An arginine on a helix of the CRISPR system Cms protein Csm2, from Pseudomonadota, offers a binder several kinds of contact: a charged tip, a long stem to pack against, and a backbone that can hydrogen-bond. Nearby lie acidic, basic and hydrophobic side chains, faced here by a helical minibinder of 78 residues. Every structure and binding effect below is computed, and none is measured.

Target sequence: MNGSHSSSGGTVKSPADDIFKRIRFGEQLDPDLFDGVAKDVAKSLNNKNTNKPTQLRRFYDEICLWAEKVAVEEGRFEEYIPFIRMMNAKAAYAKGRNNLVDDGFVKLMNHCLGQVKDAKSMGRFKLFMEAVMGFYKELRPKDS

Starting binder: SREEVKEAVRRFKEEAPYMTAREIRAKSSDILIKVYALAGEKAAIAYLEEWGKVDEYNDESYRRFAHNISDRFLELLG

Computed backbone of the complex, before any changes:
């Protein structure tokens, strides 16, 4: 009984949906969030000829910049959140340009950004992606 | 104020040729926030259109981005 993933990756029903349910940045964090969950996400992104580490690093660098900015200026979070969420549009542009990133990455960004509600959750998003990037480097050491 | 934001855009345009891609990414975000406060969604649309042209494997494309978006922002601000 397994037709669980959509081969196109453009639908809601995919194996990545089960992984995404474990990505939660509020209240009590899953003990495995920055470990097993991040590792599984890194594996799900490892598609040859897309999601090169250099592409993902540009998004990670932007996530770090926003995490620092909102941590220093917590009172301005509501002013910044539309521009933080603009990373979804940037991911869509990267996908549209010869699949520099794939649907899995776009959906991951959408899921994570949808949970950013304040400086604290933004910081957790940054820590999560840091773990993902660390595991991803192990999976694709020559593609950086 | 509008004039202060216009001056910030002009300075960004003048300095961007001497910036790294990382510096351009960071500074252009700060500039967008300021321009958006005055020009609204037209600023965000212009920004995303020019961002979509950036070749992320070519640092010089970031300098073209900075030049072009600065001109578009100044146009929006009058």

Each round mutates the binder and is compared with the reference, the best design so far.

## Round 1: position 47

The mutation p.Tyr47Trp replaces a third-helix tyrosine that packs against target Met86 and Lys90 and hydrogen-bonds to the lysine. It is predicted to leave a far poorer binder. No reliable pose emerges, so perhaps the larger ring does not fit.

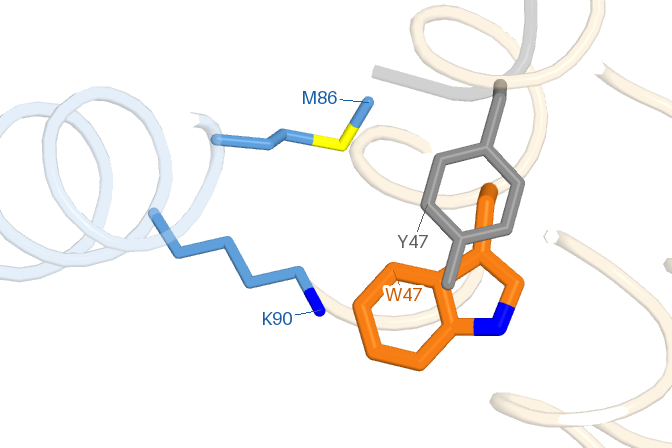
The mutation p.Tyr47Trp beside Met86 and Lys90, with the old side chain gray, the new one orange and target residues blue. Each close-up shows one of several predicted models, with close polar atoms joined by dashes; a bond that most other predictions lack is treated as absent in the text.

## Round 2: position 47

With p.Tyr47Phe, the same tyrosine loses only its hydroxyl. The predicted change in binding is a decrease. Phenylalanine still touches target Lys90 but gives up the hydrogen bond and the Met86 contact, suggesting that the hydroxyl helps seat the ring.

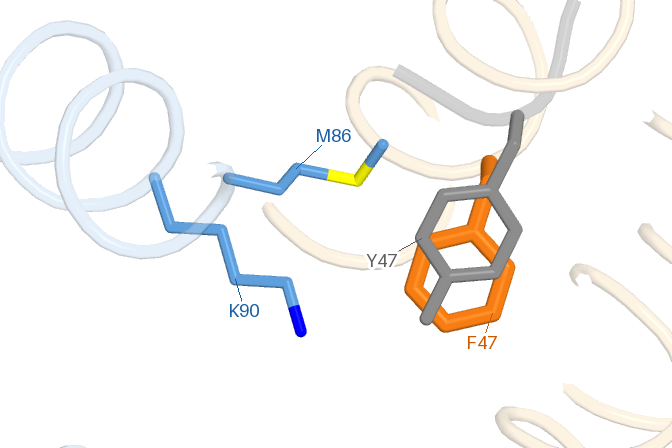
The mutation p.Tyr47Phe near target Met86 and Lys90.

## Round 3: positions 30 and 48

The pair p.Asp30Lys/p.Leu48Glu alters an aspartate salt-bridged to target Lys69 and a leucine lying against target Met86, Ala89 and Tyr93. The computed effect on binding is strongly negative, with no dependable pose. Facing lysine with lysine and burying a carboxylate could each be costly, and this round cannot separate them.

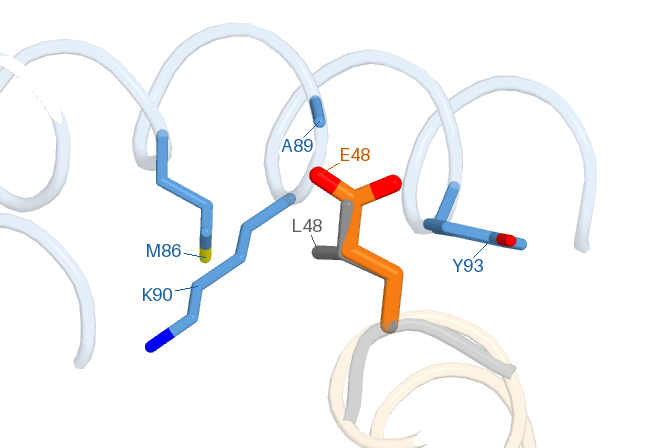
The mutation p.Leu48Glu, overlaid on the earlier pose, with target Met86, Ala89, Lys90 and Tyr93.

## Round 4: position 51

In p.Trp51Tyr, the old third-helix tryptophan rests on target Lys90. The variant's predicted grip is much tighter than before, and it becomes the reference. Tyrosine touches both Lys90 and target Arg58, while binder Ser29 reaches target Trp66 and the Val54 backbone bonds to Arg58. Binder Arg25 trades its salt bridge with target Asp61 for packing on Glu62. The smaller ring may let this region settle closer.

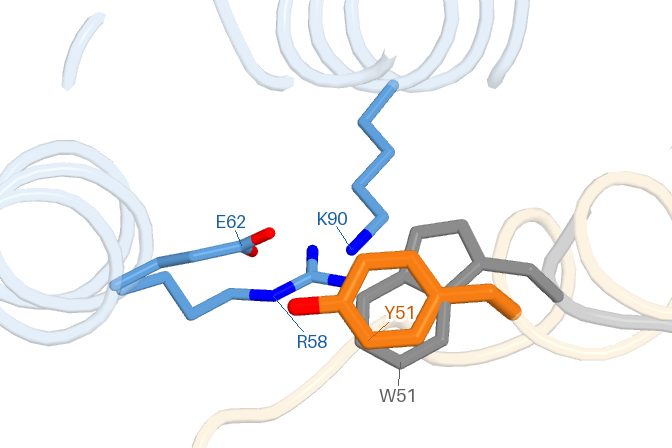
The mutation p.Trp51Tyr among target Arg58, Glu62 and Lys90.

## Round 5: position 29

The mutation p.Ser29Asn enlarges a second-helix serine that touches target Trp66. By prediction, the binder may well bind much as before. Asparagine keeps that contact but finds no new partner, and the serine stays.

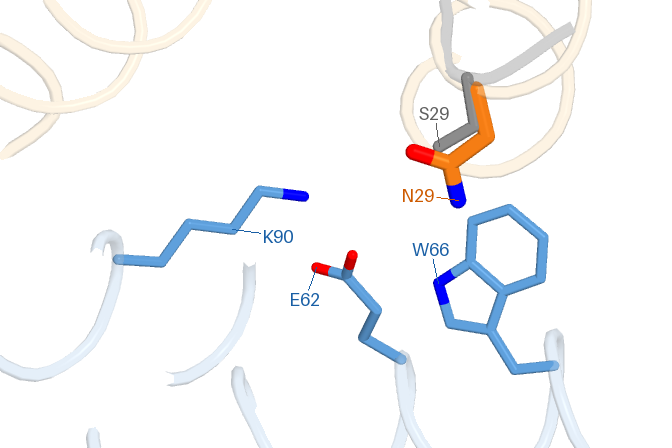
The mutation p.Ser29Asn with target Glu62, Trp66 and Lys90.

## Round 6: position 55

In p.Asp55Glu, the old loop aspartate packs and forms a salt bridge with target Arg97, and makes a backbone hydrogen bond with target Gln55. Binding is predicted to be essentially unchanged. Glutamate keeps these contacts, touches target Leu100 and hydrogen-bonds to Asn98. Its extra flexibility may offset those gains, and it is not adopted.

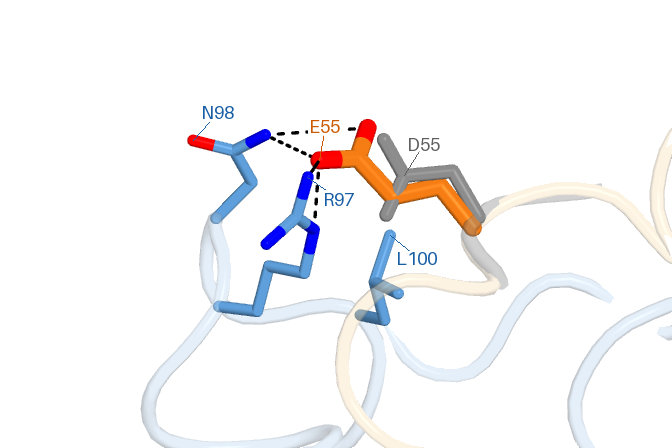
The mutation p.Asp55Glu near target Arg97, Asn98 and Leu100.

## Round 7: position 54

The mutation p.Val54Ile adds a carbon to a loop valine that packs on target Arg58 and bonds to it through the backbone. The computed change in binding is an increase, making this the reference. Isoleucine keeps both contacts, and binder Tyr62 switches from hydrogen-bonding with Arg58 to packing on it. A slightly larger branched side chain probably fits the arginine's stem more snugly.

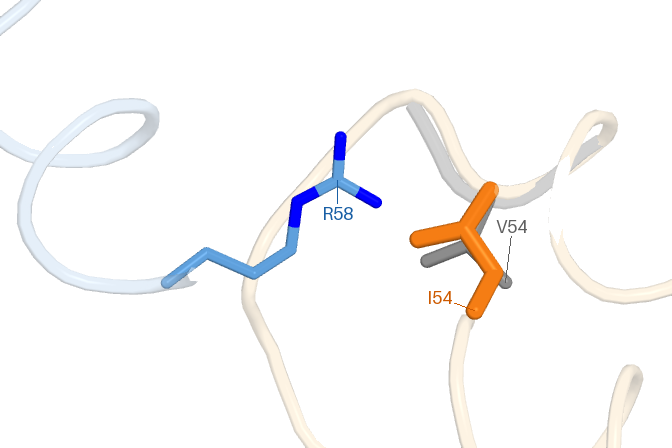
The mutation p.Val54Ile against target Arg58.

## Round 8: position 51

With p.Tyr51Asn, an amide replaces the tyrosine, which in this reference packs only on target Lys90. The predicted effect on binding is negative. Asparagine still touches Lys90 and gains a backbone hydrogen bond with target Arg58, but binder Tyr62 stops packing there. An aromatic ring likely fills this space better.

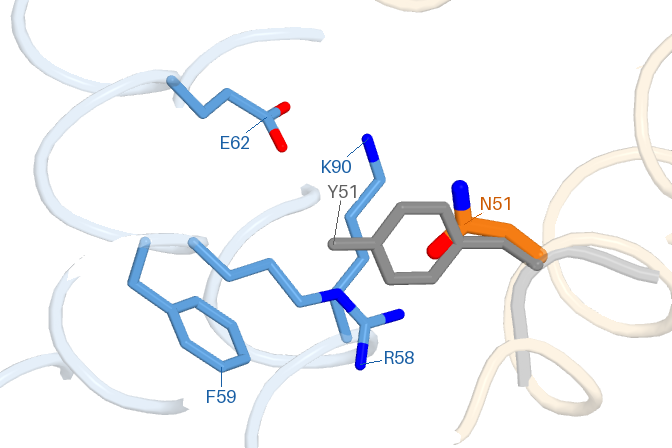
The mutation p.Tyr51Asn with target Arg58, Phe59, Glu62 and Lys90.

## Round 9: position 62

The mutation p.Tyr62Phe removes the hydroxyl from a fourth-helix tyrosine lying against target Arg58. The modelled grip is far looser than before. Phenylalanine makes no lasting contact with the target. The hydroxyl may hold the ring in place, although the reference shows no hydrogen bond from it to the target, so the contacts do not fully explain the loss.

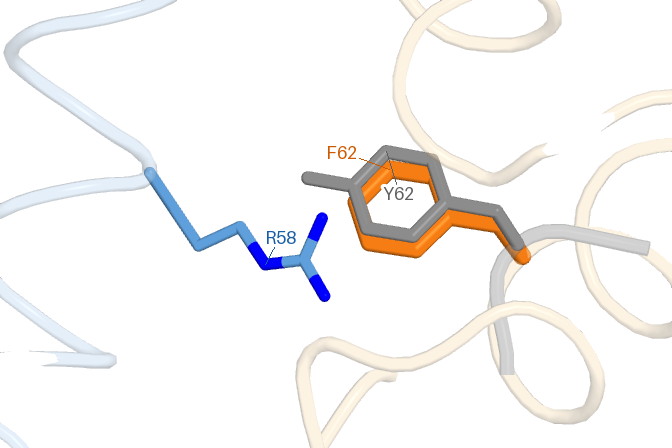
The mutation p.Tyr62Phe beside target Arg58.

## Round 10: position 52

In p.Gly52Ala, the old third-helix glycine only grazes target Tyr93 and Arg97. The variant is expected to bind less avidly. Alanine packs on Tyr93 and makes a backbone hydrogen bond with Arg97, while binder Tyr62 returns from packing on target Arg58 to hydrogen-bonding with it. The added contacts do not explain the decline, though a methyl group might push the helix outward.

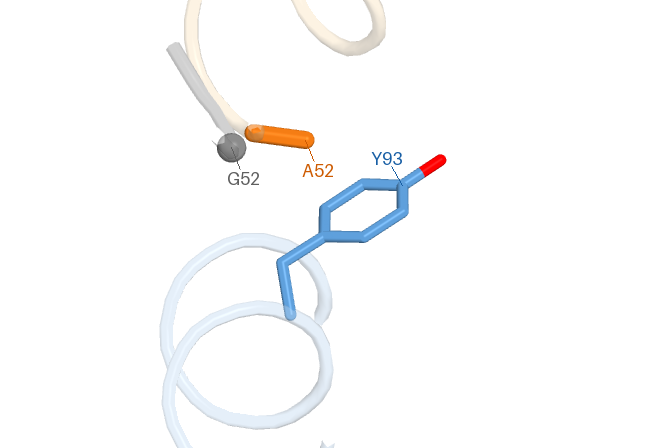
The mutation p.Gly52Ala next to target Tyr93.

## Round 11: positions 54 and 57

The pair p.Ile54Phe/p.Tyr57Phe changes the isoleucine on target Arg58 and a loop tyrosine that packs on target Arg57, Arg58 and Asp61, hydrogen-bonding to the last. The result is predicted to be a much poorer binder. Binder Phe54 merely brushes target Arg97, and Phe57 lies on target Gln55 and Arg58, without the Asp61 bond. The loop appears to shift, and either mutation could be responsible.

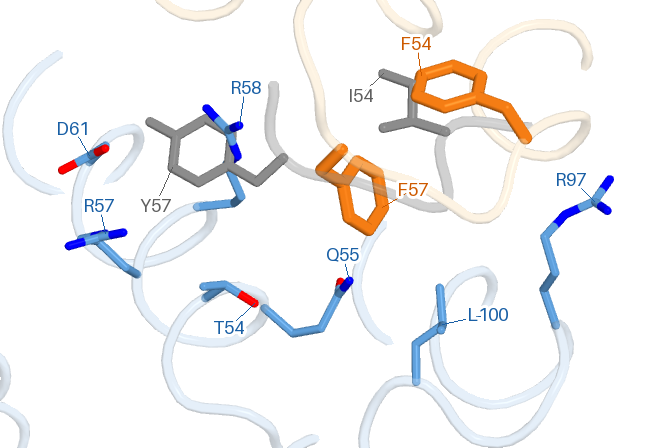
The pair p.Ile54Phe/p.Tyr57Phe with target Gln55, Arg57, Arg58, Asp61 and Arg97.

## Round 12: position 54

Here p.Ile54Phe alone replaces the isoleucine on target Arg58. The predicted change in binding is a decrease. Phenylalanine keeps both the packing and the backbone bond, but binder Tyr62 no longer packs on Arg58, so the ring may be too bulky. The loss is smaller than in round 11, which suggests that the hydroxyl of binder Tyr57 also matters.

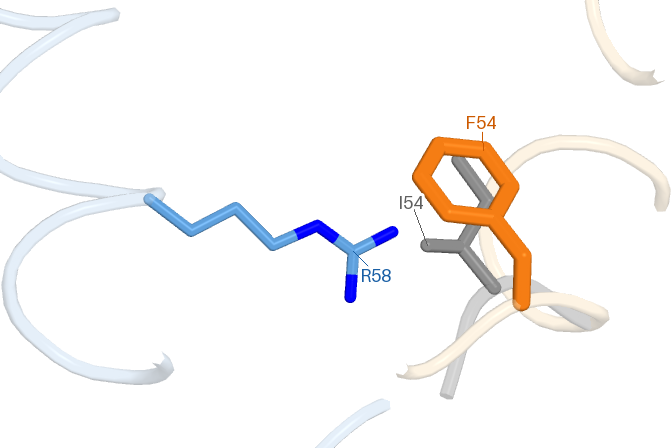
The mutation p.Ile54Phe against target Arg58.

## Round 13: positions 25 and 29

The pair p.Arg25Met/p.Ser29Asn changes a second-helix arginine packed on target Asp61, Glu62 and Leu65, and the serine on target Trp66. The computed effect on binding is positive, and both mutations enter the reference. Methionine keeps the arginine's contacts and adds target Arg58, while asparagine now hydrogen-bonds to target Glu62 and Lys90. Binder Tyr51 packs on Arg58 and bonds to it, though Ile54 loses its backbone bond.

Removing a positive charge near Arg58 plausibly helps. Asparagine alone made no difference in round 5, but methionine is never tested alone, so the credit belongs to the pair.

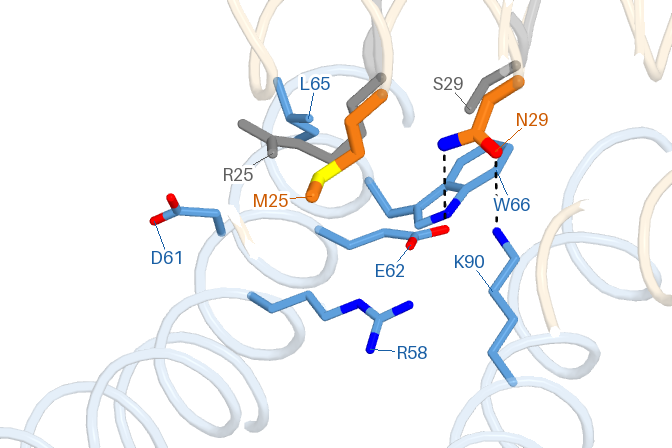
The pair p.Arg25Met/p.Ser29Asn with target Arg58, Asp61, Glu62, Leu65, Trp66 and Lys90.

## Round 14: position 51

The mutation p.Tyr51Trp restores the starting residue in place of a tyrosine that packs on target Arg58 and Lys90 and hydrogen-bonds to the arginine. The predicted grip is about as tight as before, so tyrosine stays. Tryptophan loses that bond but packs on both residues, as well as target Phe59 and Tyr93. It now reaches Arg58, unlike at the start, suggesting that the preferred ring depends on its neighbours.

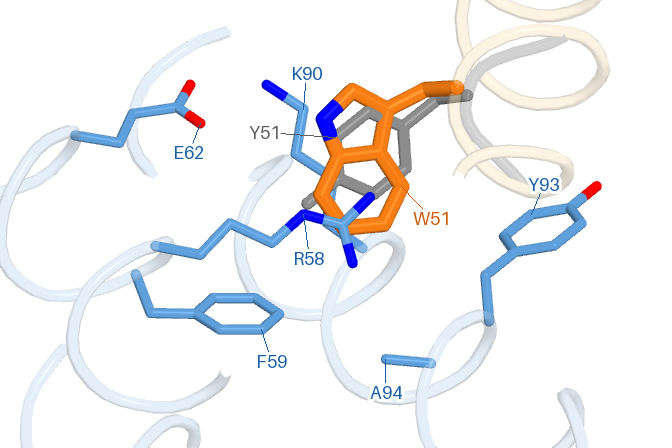
The mutation p.Tyr51Trp among target Arg58, Phe59, Lys90 and Tyr93.

## Round 15: positions 48 and 56

The pair p.Leu48Val/p.Glu56Asp shortens the leucine on target Met86, Ala89 and Tyr93, and a loop glutamate that scarcely meets target Gln55. The variant is expected to bind about as avidly, and is not kept. Valine holds Ala89 and Tyr93, and aspartate stays peripheral. Binder Tyr47 loses its Met86 contact and its bond to target Lys90, but Ala44 now touches Met86, perhaps compensating.

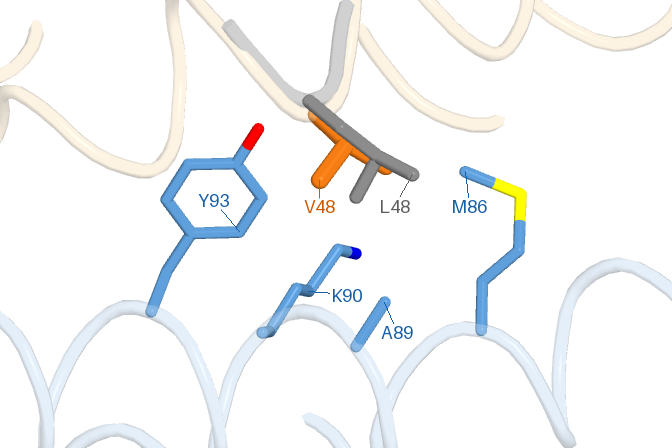
The mutation p.Leu48Val with target Met86, Ala89, Lys90 and Tyr93.

## Round 16: position 53

The mutation p.Lys53Asp reverses the charge of a third-helix lysine whose backbone bonds to target Arg97. It is predicted to leave binding about the same. Aspartate keeps that bond and adds a salt bridge, but such pairs often gain little when exposed to water. The lysine remains.

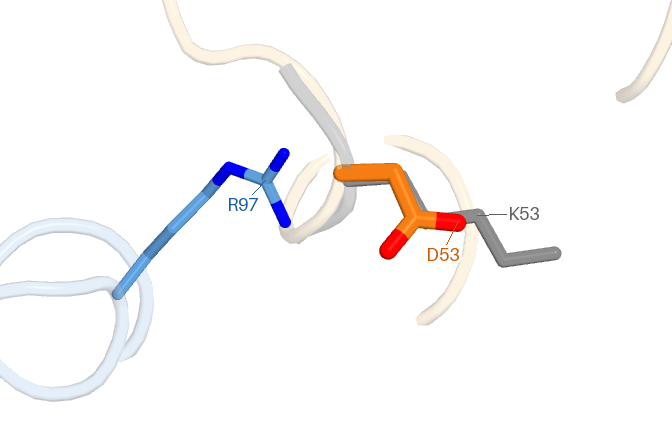
The mutation p.Lys53Asp beside target Arg97.

## Round 17: position 22

In p.Arg22Gln, the old second-helix arginine packs on target Leu65. The computed change in binding is negligible, and the reference stands. Glutamine only skims target Asp61 and Leu65, so this contact probably contributes little.

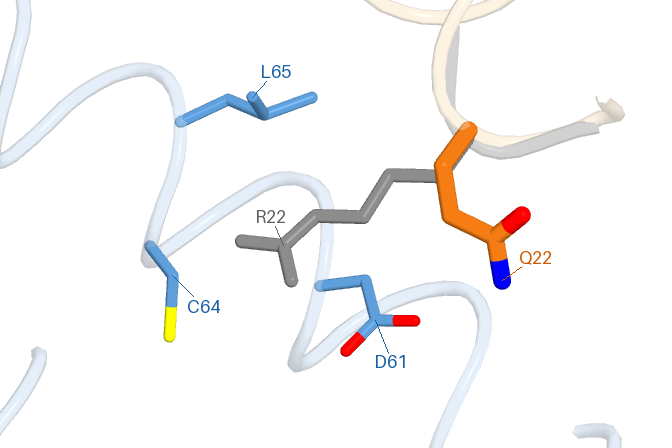
The mutation p.Arg22Gln near target Asp61, Cys64 and Leu65.

## What the predictions favor

The best design comes from round 13 and carries p.Arg25Met/p.Ser29Asn/p.Trp51Tyr/p.Val54Ile. It has a confidently modelled interface and is predicted to bind far better than the start.

Final binder: SREEVKEAVRRFKEEAPYMTAREIMAKSNDILIKVYALAGEKAAIAYLEEYGKIDEYNDESYRRFAHNISDRFLELLG

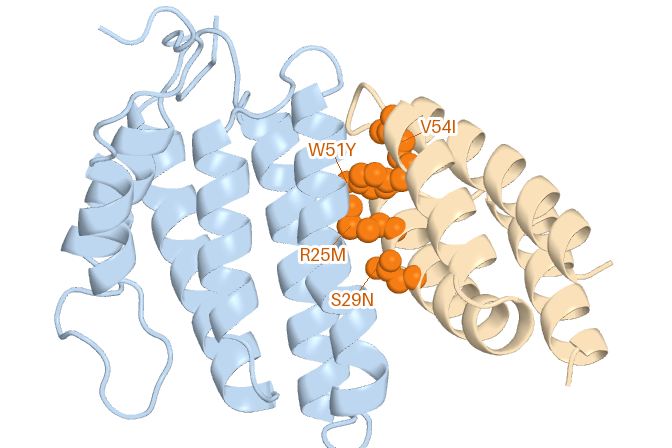
The final complex, with the target pale blue, the binder pale orange and side chains that differ from the start as orange spheres.

The predictions favor surrounding target Arg58 with uncharged side chains: an aromatic ring at binder position 51, isoleucine at 54, and tyrosines at 57 and 62. Methionine at 25 is favored together with asparagine at 29, which links target Glu62 and Lys90.

Around target Met86, Lys90 and Tyr93, they favor tyrosine at binder position 47, an aliphatic residue at 48 and glycine at 52. Binder Leu32, Ile33 and Tyr36 cover the hydrophobic patch around target Phe83, though they go untested. Acids at binder positions 30 and 55 pair with target Lys69 and Arg97.

The changes to avoid are removing tyrosine hydroxyls, adding bulk at 47, 52 or 54, shrinking 51 to asparagine, and combining lysine at 30 with glutamate at 48. Extra polar contacts around target Arg97 bring no predicted gain.